The target is an archaeal bacteriocin-protection protein of the YdeI/OmpD-associated family.

Target sequence: MDKRVSKALQFTTRKAWRRWLERNHASKKEVLLILYKREPKTGTFSNLDAIEEALCFGWIDGWFRPLDSERKVQRYTPRRKGSSWSDYNIARAWKLLGEKKMTPAGRAKLPADALSVWKEHRPTVLEVIPQNRAIRFAEERIDYLSKVARPALTP

Starting minibinder sequence: MSLEEAKKKIDELIDAALAKADEGDIEAFFKLVFEAMYTYADATGSEDWKPPPPGMEEVAKTPEEVAKIVRKMLLGR

A model of the two together, with the target as the first chain:
Amino acid sequence: MDKRVSKALQFTTRKAWRRWLERNHASKKEVLLILYKREPKTGTFSNLDAIEEALCFGWIDGWFRPLDSERKVQRYTPRRKGSSWSDYNIARAWKLLGEKKMTPAGRAKLPADALSVWKEHRPTVLEVIPQNRAIRFAEERIDYLSKVARPALTP
Amino acid sequence: MSLEEAKKKIDELIDAALAKADEGDIEAFFKLVFEAMYTYADATGSEDWKPPPPGMEEVAKTPEEVAKIVRKMLLGR
Repeated sequence: MDKRVSKALQFTTRKAWRRWLERNHASKKEVLLILYKREPKTGTFSNLDAIEEALCFGWIDGWFRPLDSERKVQRYTPRRKGSSWSDYNIARAWKLLGEKKMTPAGRAKLPADALSVWKEHRPTVLEVIPQNRAIRFAEERIDYLSKVARPALTP
Repeated sequence: MSLEEAKKKIDELIDAALAKADEGDIEAFFKLVFEAMYTYADATGSEDWKPPPPGMEEVAKTPEEVAKIVRKMLLGR
């Protein structure tokens, strides 16, 4: 067994993972999490839950490896200074900002233009997304904004 | 499952992921992309570390661009 895997942690709840981040995000350089490869059927801690909490503290998922038939070991690290963000992670960050879950550490890692869009278009983001598509607010809105709001928002 | 059977399933999973992206379901898109990666890992028996899918990290990409990259990474095309 890879000796790094023997140091991996497993959390049973999203709150437990968030608490680890609260205590450790500024001082640690990595953590290895034991997670299920495929989402469990019942309201357990999912891979997307783990990604979202990491984002709140300026951390990101990295490399992973299989542990057994059902589980993997997932590396999480602080996001590098000045790193580029995918549209999908920006959309998640906007969702988390709206839910008031982003910490100052997470906000400090957001690209300045993404934060500016959030601040300037908070009310108008709701106006450009069709009412019947209110589910997945941040992810749908970033795609819709890319297609619709760019001509309307730029000079 | 044989490697050839896994590759066929991976193609099907990537096509299903794109269909979910067309519906606006980006969470399902990524879940299906991860399933393709697990299918590959299971079929090859690899215990080596794997990178996360492109588009989850530092570079903004469309679902179509992510799917193309994942196909090349897992299937060589």

All structures and outcomes below are computed predictions, and none has been tested experimentally.

## Design 1

Gly55→Arg adds a long, charged side chain to binder helix 3, where the glycine only grazes target Ser86. The variant is predicted to bind about as strongly as the parent (the best design so far, here the starting sequence). It cannot be placed reliably on the target, so the arginine's contacts are unknown. The parent is retained.

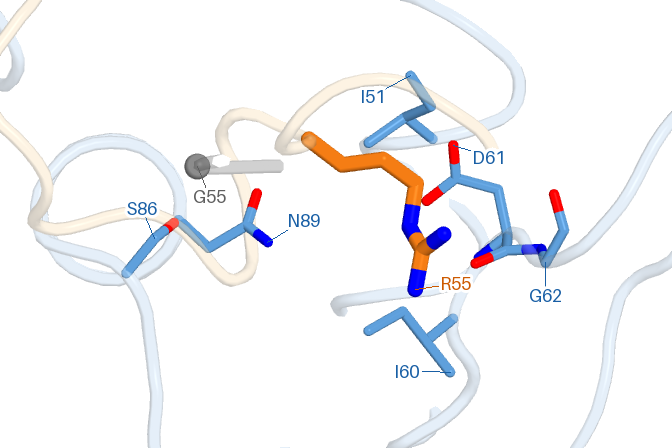
Gly55→Arg on the parent's pose near target Asp61, Ser86 and Asn89, with the old side chain gray, the new one orange and target residues blue. Only one of the repeated predictions is pictured each time, with dashes for its possible hydrogen bonds; the text goes by what most predictions agree on, which may be fewer bonds.

## Design 2

Glu47→Ile/Lys50→Leu replaces two charged residues in the loop after binder helix 2. Glu47 forms a salt bridge and a backbone hydrogen bond with target Arg65, while Lys50 lies against target Phe64 and pairs with its backbone. The binder bearing both is predicted to stick less well than the parent and is dropped. Its pose is uncertain. Isoleucine cannot form the salt bridge, a plausible cost, though Leu50 may also contribute.

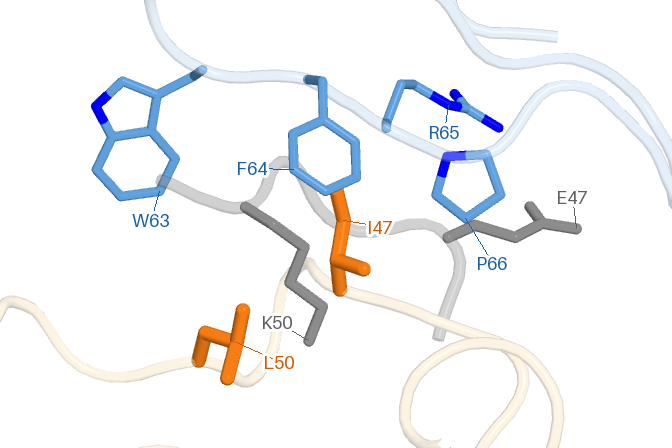
Glu47→Ile/Lys50→Leu on the parent's pose, with target Trp63, Phe64, Arg65 and Pro66.

## Design 3

Ala41→Gly/Glu47→Arg alters a helix 2 alanine that rests on target Pro66 and reverses the charge facing target Arg65. The change is predicted to hurt binding and is not kept. No dependable pose emerges. Repulsion between the arginines could be responsible, as could glycine's loss of packing and helix stability.

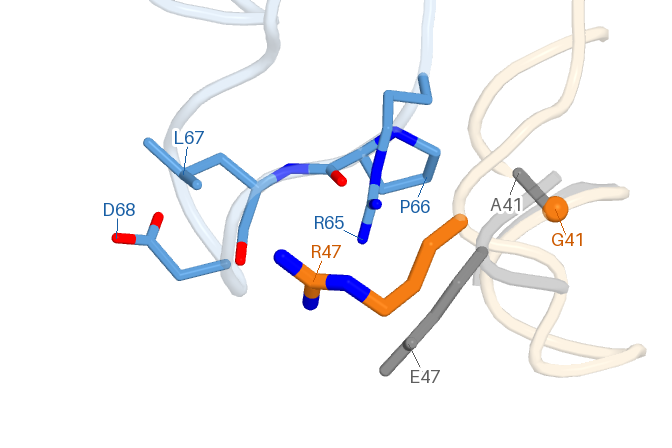
Ala41→Gly/Glu47→Arg on the parent's pose, with target Arg65 and Pro66.

## Design 4

Asp42→Ser/Ala60→Arg replaces a helix 2 aspartate that forms salt bridges with target Lys37 and Arg38, and a loop alanine that contacts target Ser86. With this pair, predicted binding weakens, so the parent stands. The variant's placement is unreliable. Removing an acid and adding a base may both be unfavorable against a surface rich in positive charge.

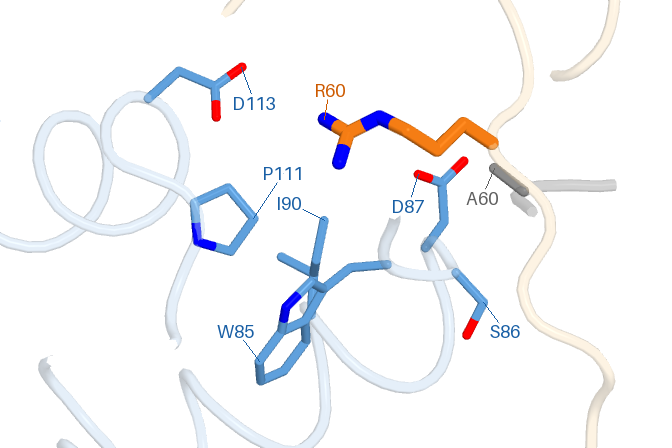
Ala60→Arg, with target Trp85, Ser86 and Asp87.

## Design 5

Asp25→Trp puts a bulky aromatic in the loop before binder helix 2, where the aspartate brushes target Arg136. The substitution reduces predicted affinity and is discarded. The pose is unresolved, and so faint an original contact does little to explain the loss.

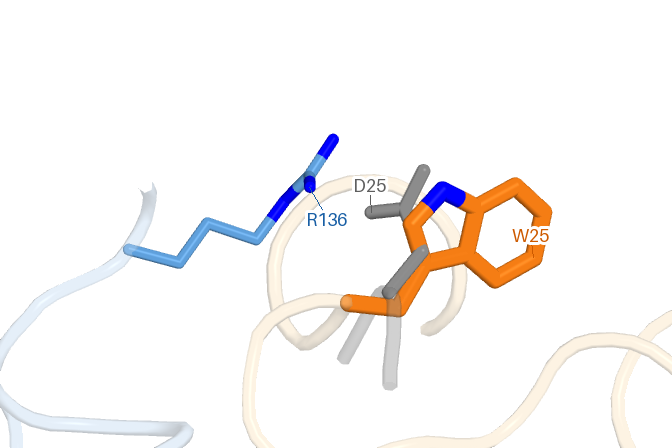
Asp25→Trp on the parent's pose, with target Arg136.

## Design 6

Phe34→Met/Lys50→Tyr changes a helix 2 residue that scarcely reaches target Lys72 and the loop residue paired with target Phe64. The variant is predicted to bind far more strongly than the parent and takes its place.

In a shifted pose, Met34 packs against target Phe64, while Tyr50 keeps the backbone hydrogen bond and covers both Phe64 and Pro66 of the target. A flexible methionine and an aromatic ring probably enclose this nonpolar patch more fully, although their separate contributions are unknown.

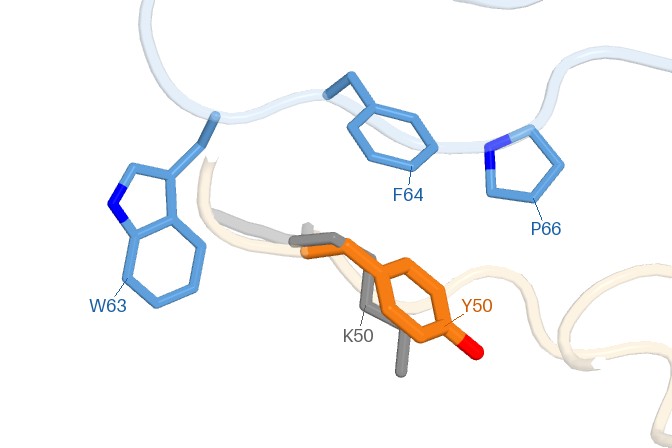
Lys50→Tyr, with target Trp63, Phe64 and Pro66.

## Design 7

Glu35→Thr removes a helix 2 carboxylate that lies against target Arg38 and forms a salt bridge with it. This binder is predicted to stick far less well than the parent and is rejected. No trustworthy pose is obtained. Because the substitution stands alone, it marks position 35 as important, probably for the charge pair, though threonine also suits helices less well.

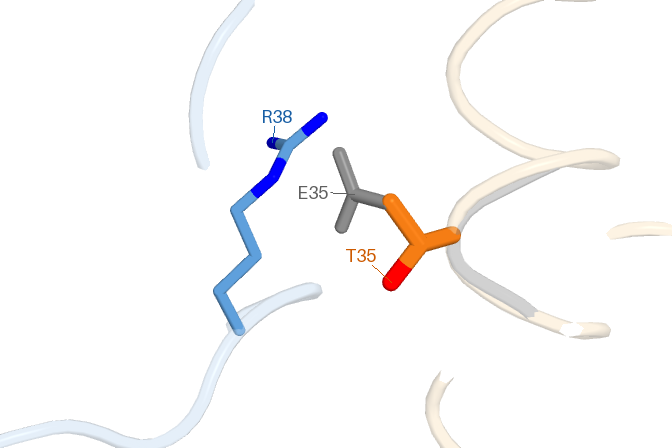
Glu35→Thr on the parent's pose, with target Arg38.

## Design 8

Pro54→Gly frees the backbone at a helix 3 position with no consistent target contact. The change is predicted to help binding and is carried forward.

The binder repositions, and the backbones of Gly54 and Pro53 hydrogen-bond to target Asn89 and Tyr88, respectively. Binder Glu27 reaches target Leu48 and binder Pro52 reaches target Asp61, while some contacts elsewhere lapse, including the salt bridge from binder Asp42 to target Arg38. Added flexibility may let this proline-rich segment settle against the target.

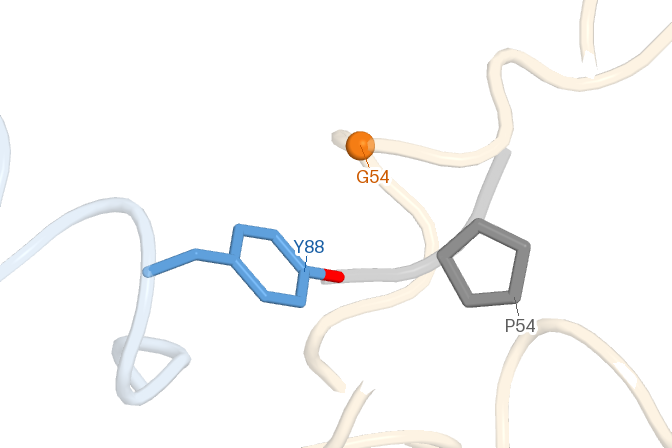
Pro54→Gly, with the parent superimposed on the variant's pose near target Tyr88.

## Design 9

Pro52→Glu introduces a charge at a loop position lying along the target strand at Asp61, Gly62 and Trp63. With this substitution, predicted binding holds steady, and the parent is kept. Glu52 gains a backbone hydrogen bond with target Gly62 but brings its negative charge close to target Asp61. The two effects may cancel.

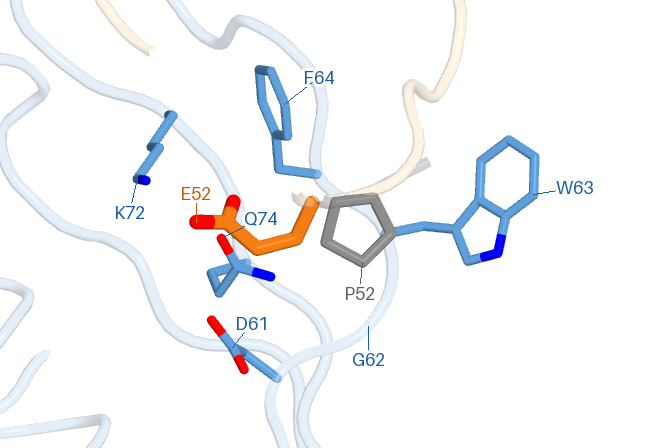
Pro52→Glu, with target Asp61, Gly62, Trp63 and Gln74.

## Design 10

Asp42→Thr/Pro53→Asn replaces the binder's salt bridge partner for target Lys37 and the helix 3 proline whose backbone bonds to target Tyr88. The pair reduces predicted affinity and is not adopted. Thr42 has no lasting contact, Asn53 only skims target Asp61 and Tyr88, and binder Trp49 loses touch with target Leu32. Any of these losses could account for the result.

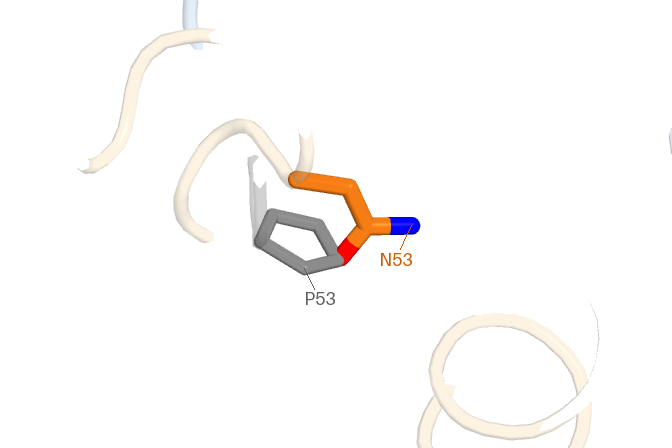
Pro53→Asn, with no target residue close enough to be drawn.

## Design 11

Gly24→Pro/Tyr50→Phe stiffens a loop position without steady target contact and removes the hydroxyl from the ring covering target Phe64 and Pro66. The variant is predicted to bind about as strongly as the parent, which is retained. Phe50 preserves the packing and backbone bond, while Pro24 just grazes target Gln131. The hydroxyl at position 50 therefore appears dispensable.

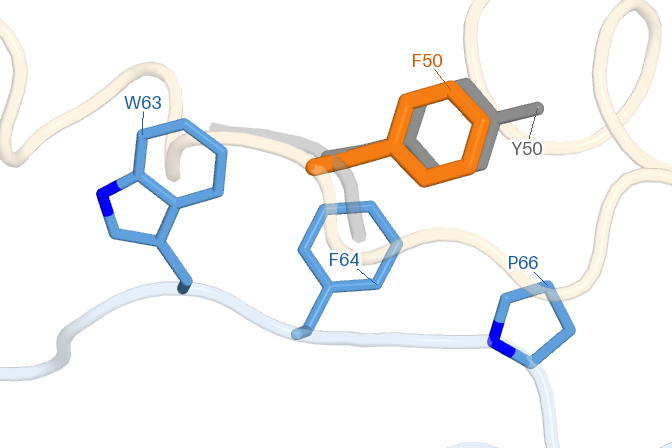
Tyr50→Phe, with target Trp63, Phe64 and Pro66.

## Design 12

Asp22→Tyr/Lys61→Tyr alters a helix 1 residue with no regular target contact and a loop lysine that hydrogen-bonds to target Ser84 and the backbone of target Asp87. This binder is predicted to stick about as well as the parent and does not replace it.

Tyr22 remains unengaged, and Tyr61 only brushes target Tyr88. The pose shifts, breaking the backbone bonds of binder Pro53 and Gly54, but binder Met56 meets target Trp63 and binder Glu57 meets target Arg80. These gains may offset the losses.

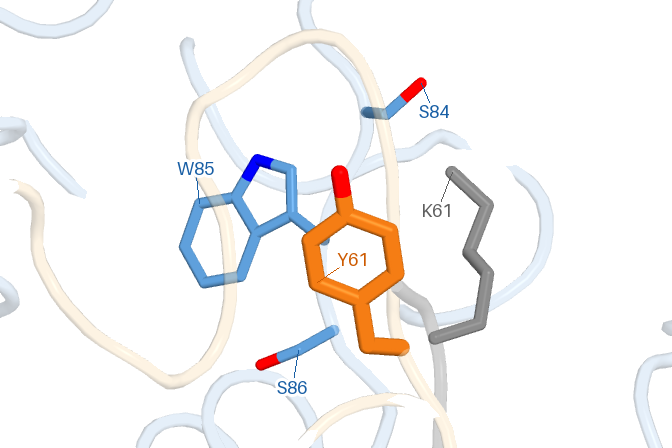
Lys61→Tyr, with target Ser84, Trp85 and Ser86.

## Design 13

Pro51→Gly removes a loop ring that rests on target Trp63. The change is predicted to hurt binding and is dropped. Gly51 and binder Pro52 form backbone hydrogen bonds to Trp63, but Pro52 loses its packing along target residues 61 to 63. The new bonds apparently do not replace the nonpolar contact and rigidity of proline.

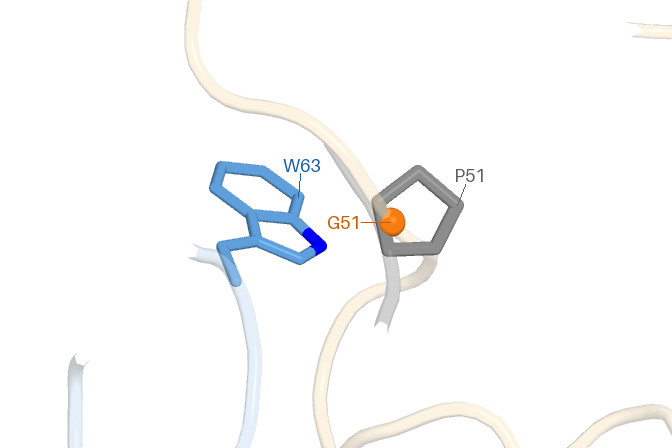
Pro51→Gly, with target Trp63.

## Design 14

Trp49→Tyr/Val66→Met changes a loop tryptophan that hydrogen-bonds to target Asp2 and packs among target Leu32, Trp63, Phe64, Arg65 and Val73, plus a helix 4 valine touching target Tyr88. With these substitutions, predicted binding weakens, and the parent stands.

In an altered pose, Tyr49 hydrogen-bonds to target Arg4 but keeps only the packing on target Trp63 and Arg65, while Met66 makes no steady contact. The smaller ring probably fills the site less well, though position 66 may share responsibility.

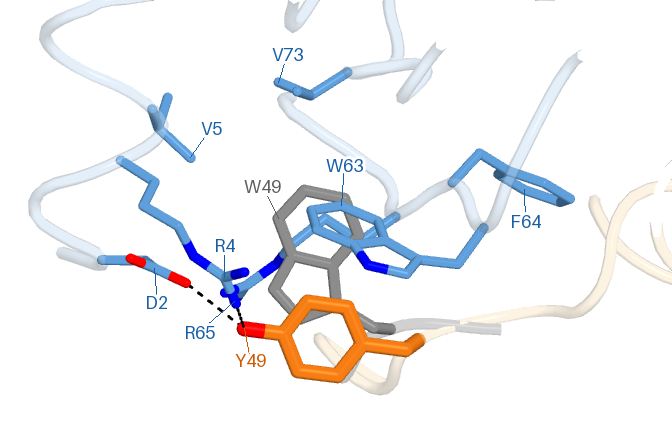
Trp49→Tyr, with target Asp2, Arg4, Trp63, Phe64, Arg65 and Val73.

## Design 15

Ile26→Val/Glu57→Leu shortens a helix 2 residue that grazes target Tyr88 and replaces a well-connected helix 3 glutamate. Glu57 forms a salt bridge with target Arg79, hydrogen-bonds to target Ser86 and Asn89, and lies against target Ser84 and Trp85. The pair enhances predicted affinity and defines the new parent.

Val26 packs against target Tyr88, whereas Leu57 has no steady contact. As the pose shifts, the backbone bonds of binder Pro53 and Gly54 are lost, and binder Glu58 takes over target Arg79, Trp85 and Ser86. This handover probably explains why losing Glu57 is tolerated, but the gain cannot be assigned to either substitution.

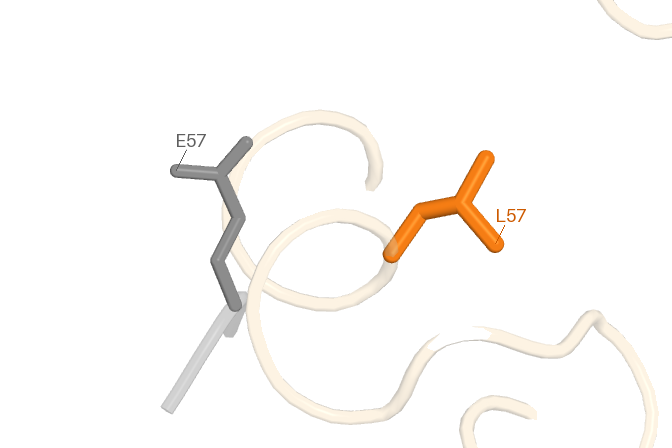
Glu57→Leu, with the parent superimposed on the variant's pose and no target residue close enough to be drawn.

## Design 16

Pro52→Val/Leu57→Glu replaces the proline lying along target Asp61, Gly62 and Trp63 and restores glutamate at the now unengaged position 57. The variant is predicted to bind more strongly than the parent and succeeds it.

Val52 forms a backbone hydrogen bond with target Gly62 and packs against target Asp61, Phe64 and Gln74. The pose moves again: Glu57 recovers target Arg79, Ser86 and Asn89, and binder Glu58 pairs with target Arg80, although binder Val26 leaves target Tyr88 and binder Tyr50 leaves target Pro66. Valine plausibly provides the backbone bond seen with Glu52 without the charge repulsion, but the extra acid may matter as well.

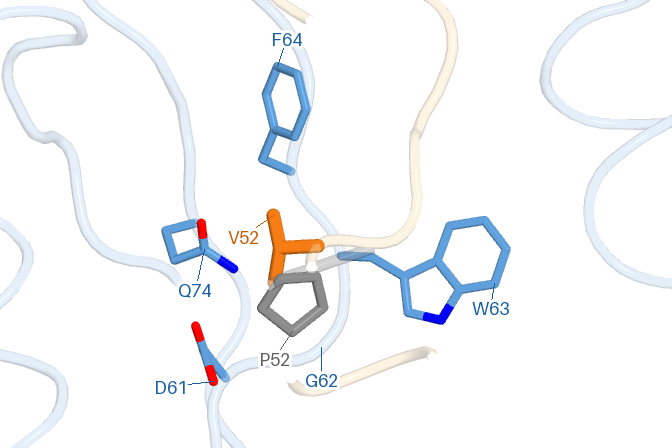
Pro52→Val, with the parent superimposed on the variant's pose near target Asp61, Gly62, Phe64 and Gln74.

## Design 17

Glu47→Asp/Thr62→His shortens the acid paired with target Arg65 and enlarges a loop residue that skims target Asp87. This binder is predicted to stick far less well than the parent and is rejected.

Asp47 keeps the salt bridge and adds packing and a backbone bond to target Arg65, while His62 is unengaged. In the shifted pose, binder Val52 loses target Asp61 and Gln74, and binder Pro53 loses its bond to target Tyr88. The shorter acid may pull the loop out of position, but the contacts do not clearly explain so large a drop.

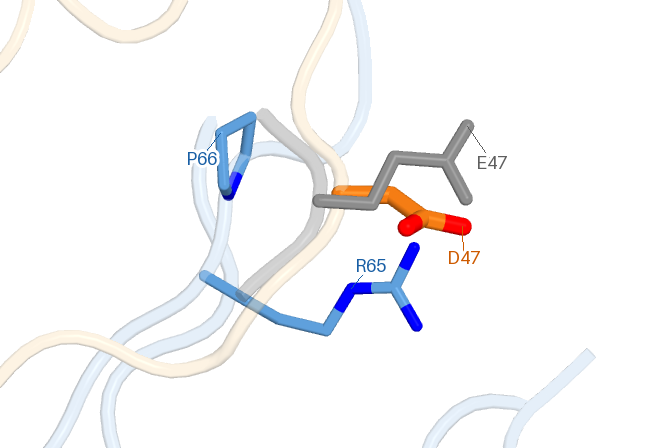
Glu47→Asp, with target Arg65 and Pro66.

## What the predictions favor

Design 16 is the best overall, with a confidently modelled interface and far stronger predicted binding than the starting design. It carries Ile26→Val/Phe34→Met/Lys50→Tyr/Pro52→Val/Pro54→Gly.

Final sequence: MSLEEAKKKIDELIDAALAKADEGDVEAFFKLVMEAMYTYADATGSEDWYPVPGGMEEVAKTPEEVAKIVRKMLLGR

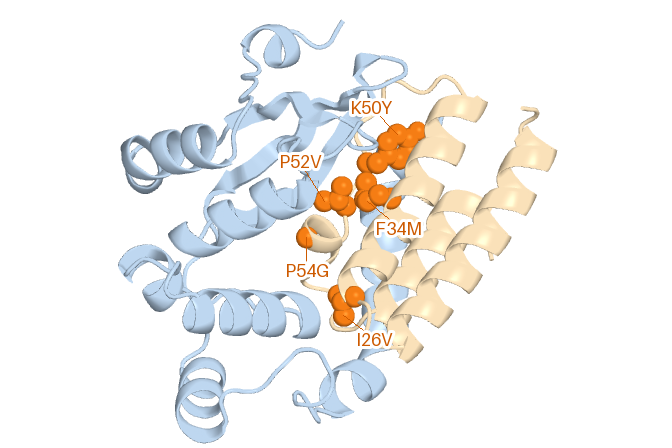
The final complex, with the target pale blue, the binder pale orange and side chains that differ from the start as orange spheres.

The predictions favor a binder that covers the target strand from Asp61 to Pro66 with nonpolar side chains and pairs with its backbone. Binder Met34, Met37 and an aromatic at 50, either tyrosine or phenylalanine, surround target Phe64. Binder Trp49 spans target Leu32, Trp63 and Val73, and binder Pro51 rests on Trp63. An uncharged binder residue able to donate a backbone hydrogen bond, such as valine, appears to suit position 52, and glycine is preferred to proline at 54. Binder Tyr38, against target Lys37, Arg38, Phe64 and Lys72, and binder Phe30, against target Tyr88 and Arg92, also contribute contacts but are never varied.

Around this core, the predictions favor acids facing the target's basic residues: binder Glu35 and Asp42 at target Lys37 and Arg38, binder Glu47 at target Arg65, and binder Glu57 and Glu58 at target Arg79 and Arg80, where one acid can stand in for the other. The clearest changes to avoid are threonine at binder position 35 and glycine at 51, each unfavorable alone, as is tryptophan at the peripheral position 25. Replacing binder Asp42, Glu47, Trp49 or Pro53 also accompanies weaker predicted binding, though always alongside a second substitution.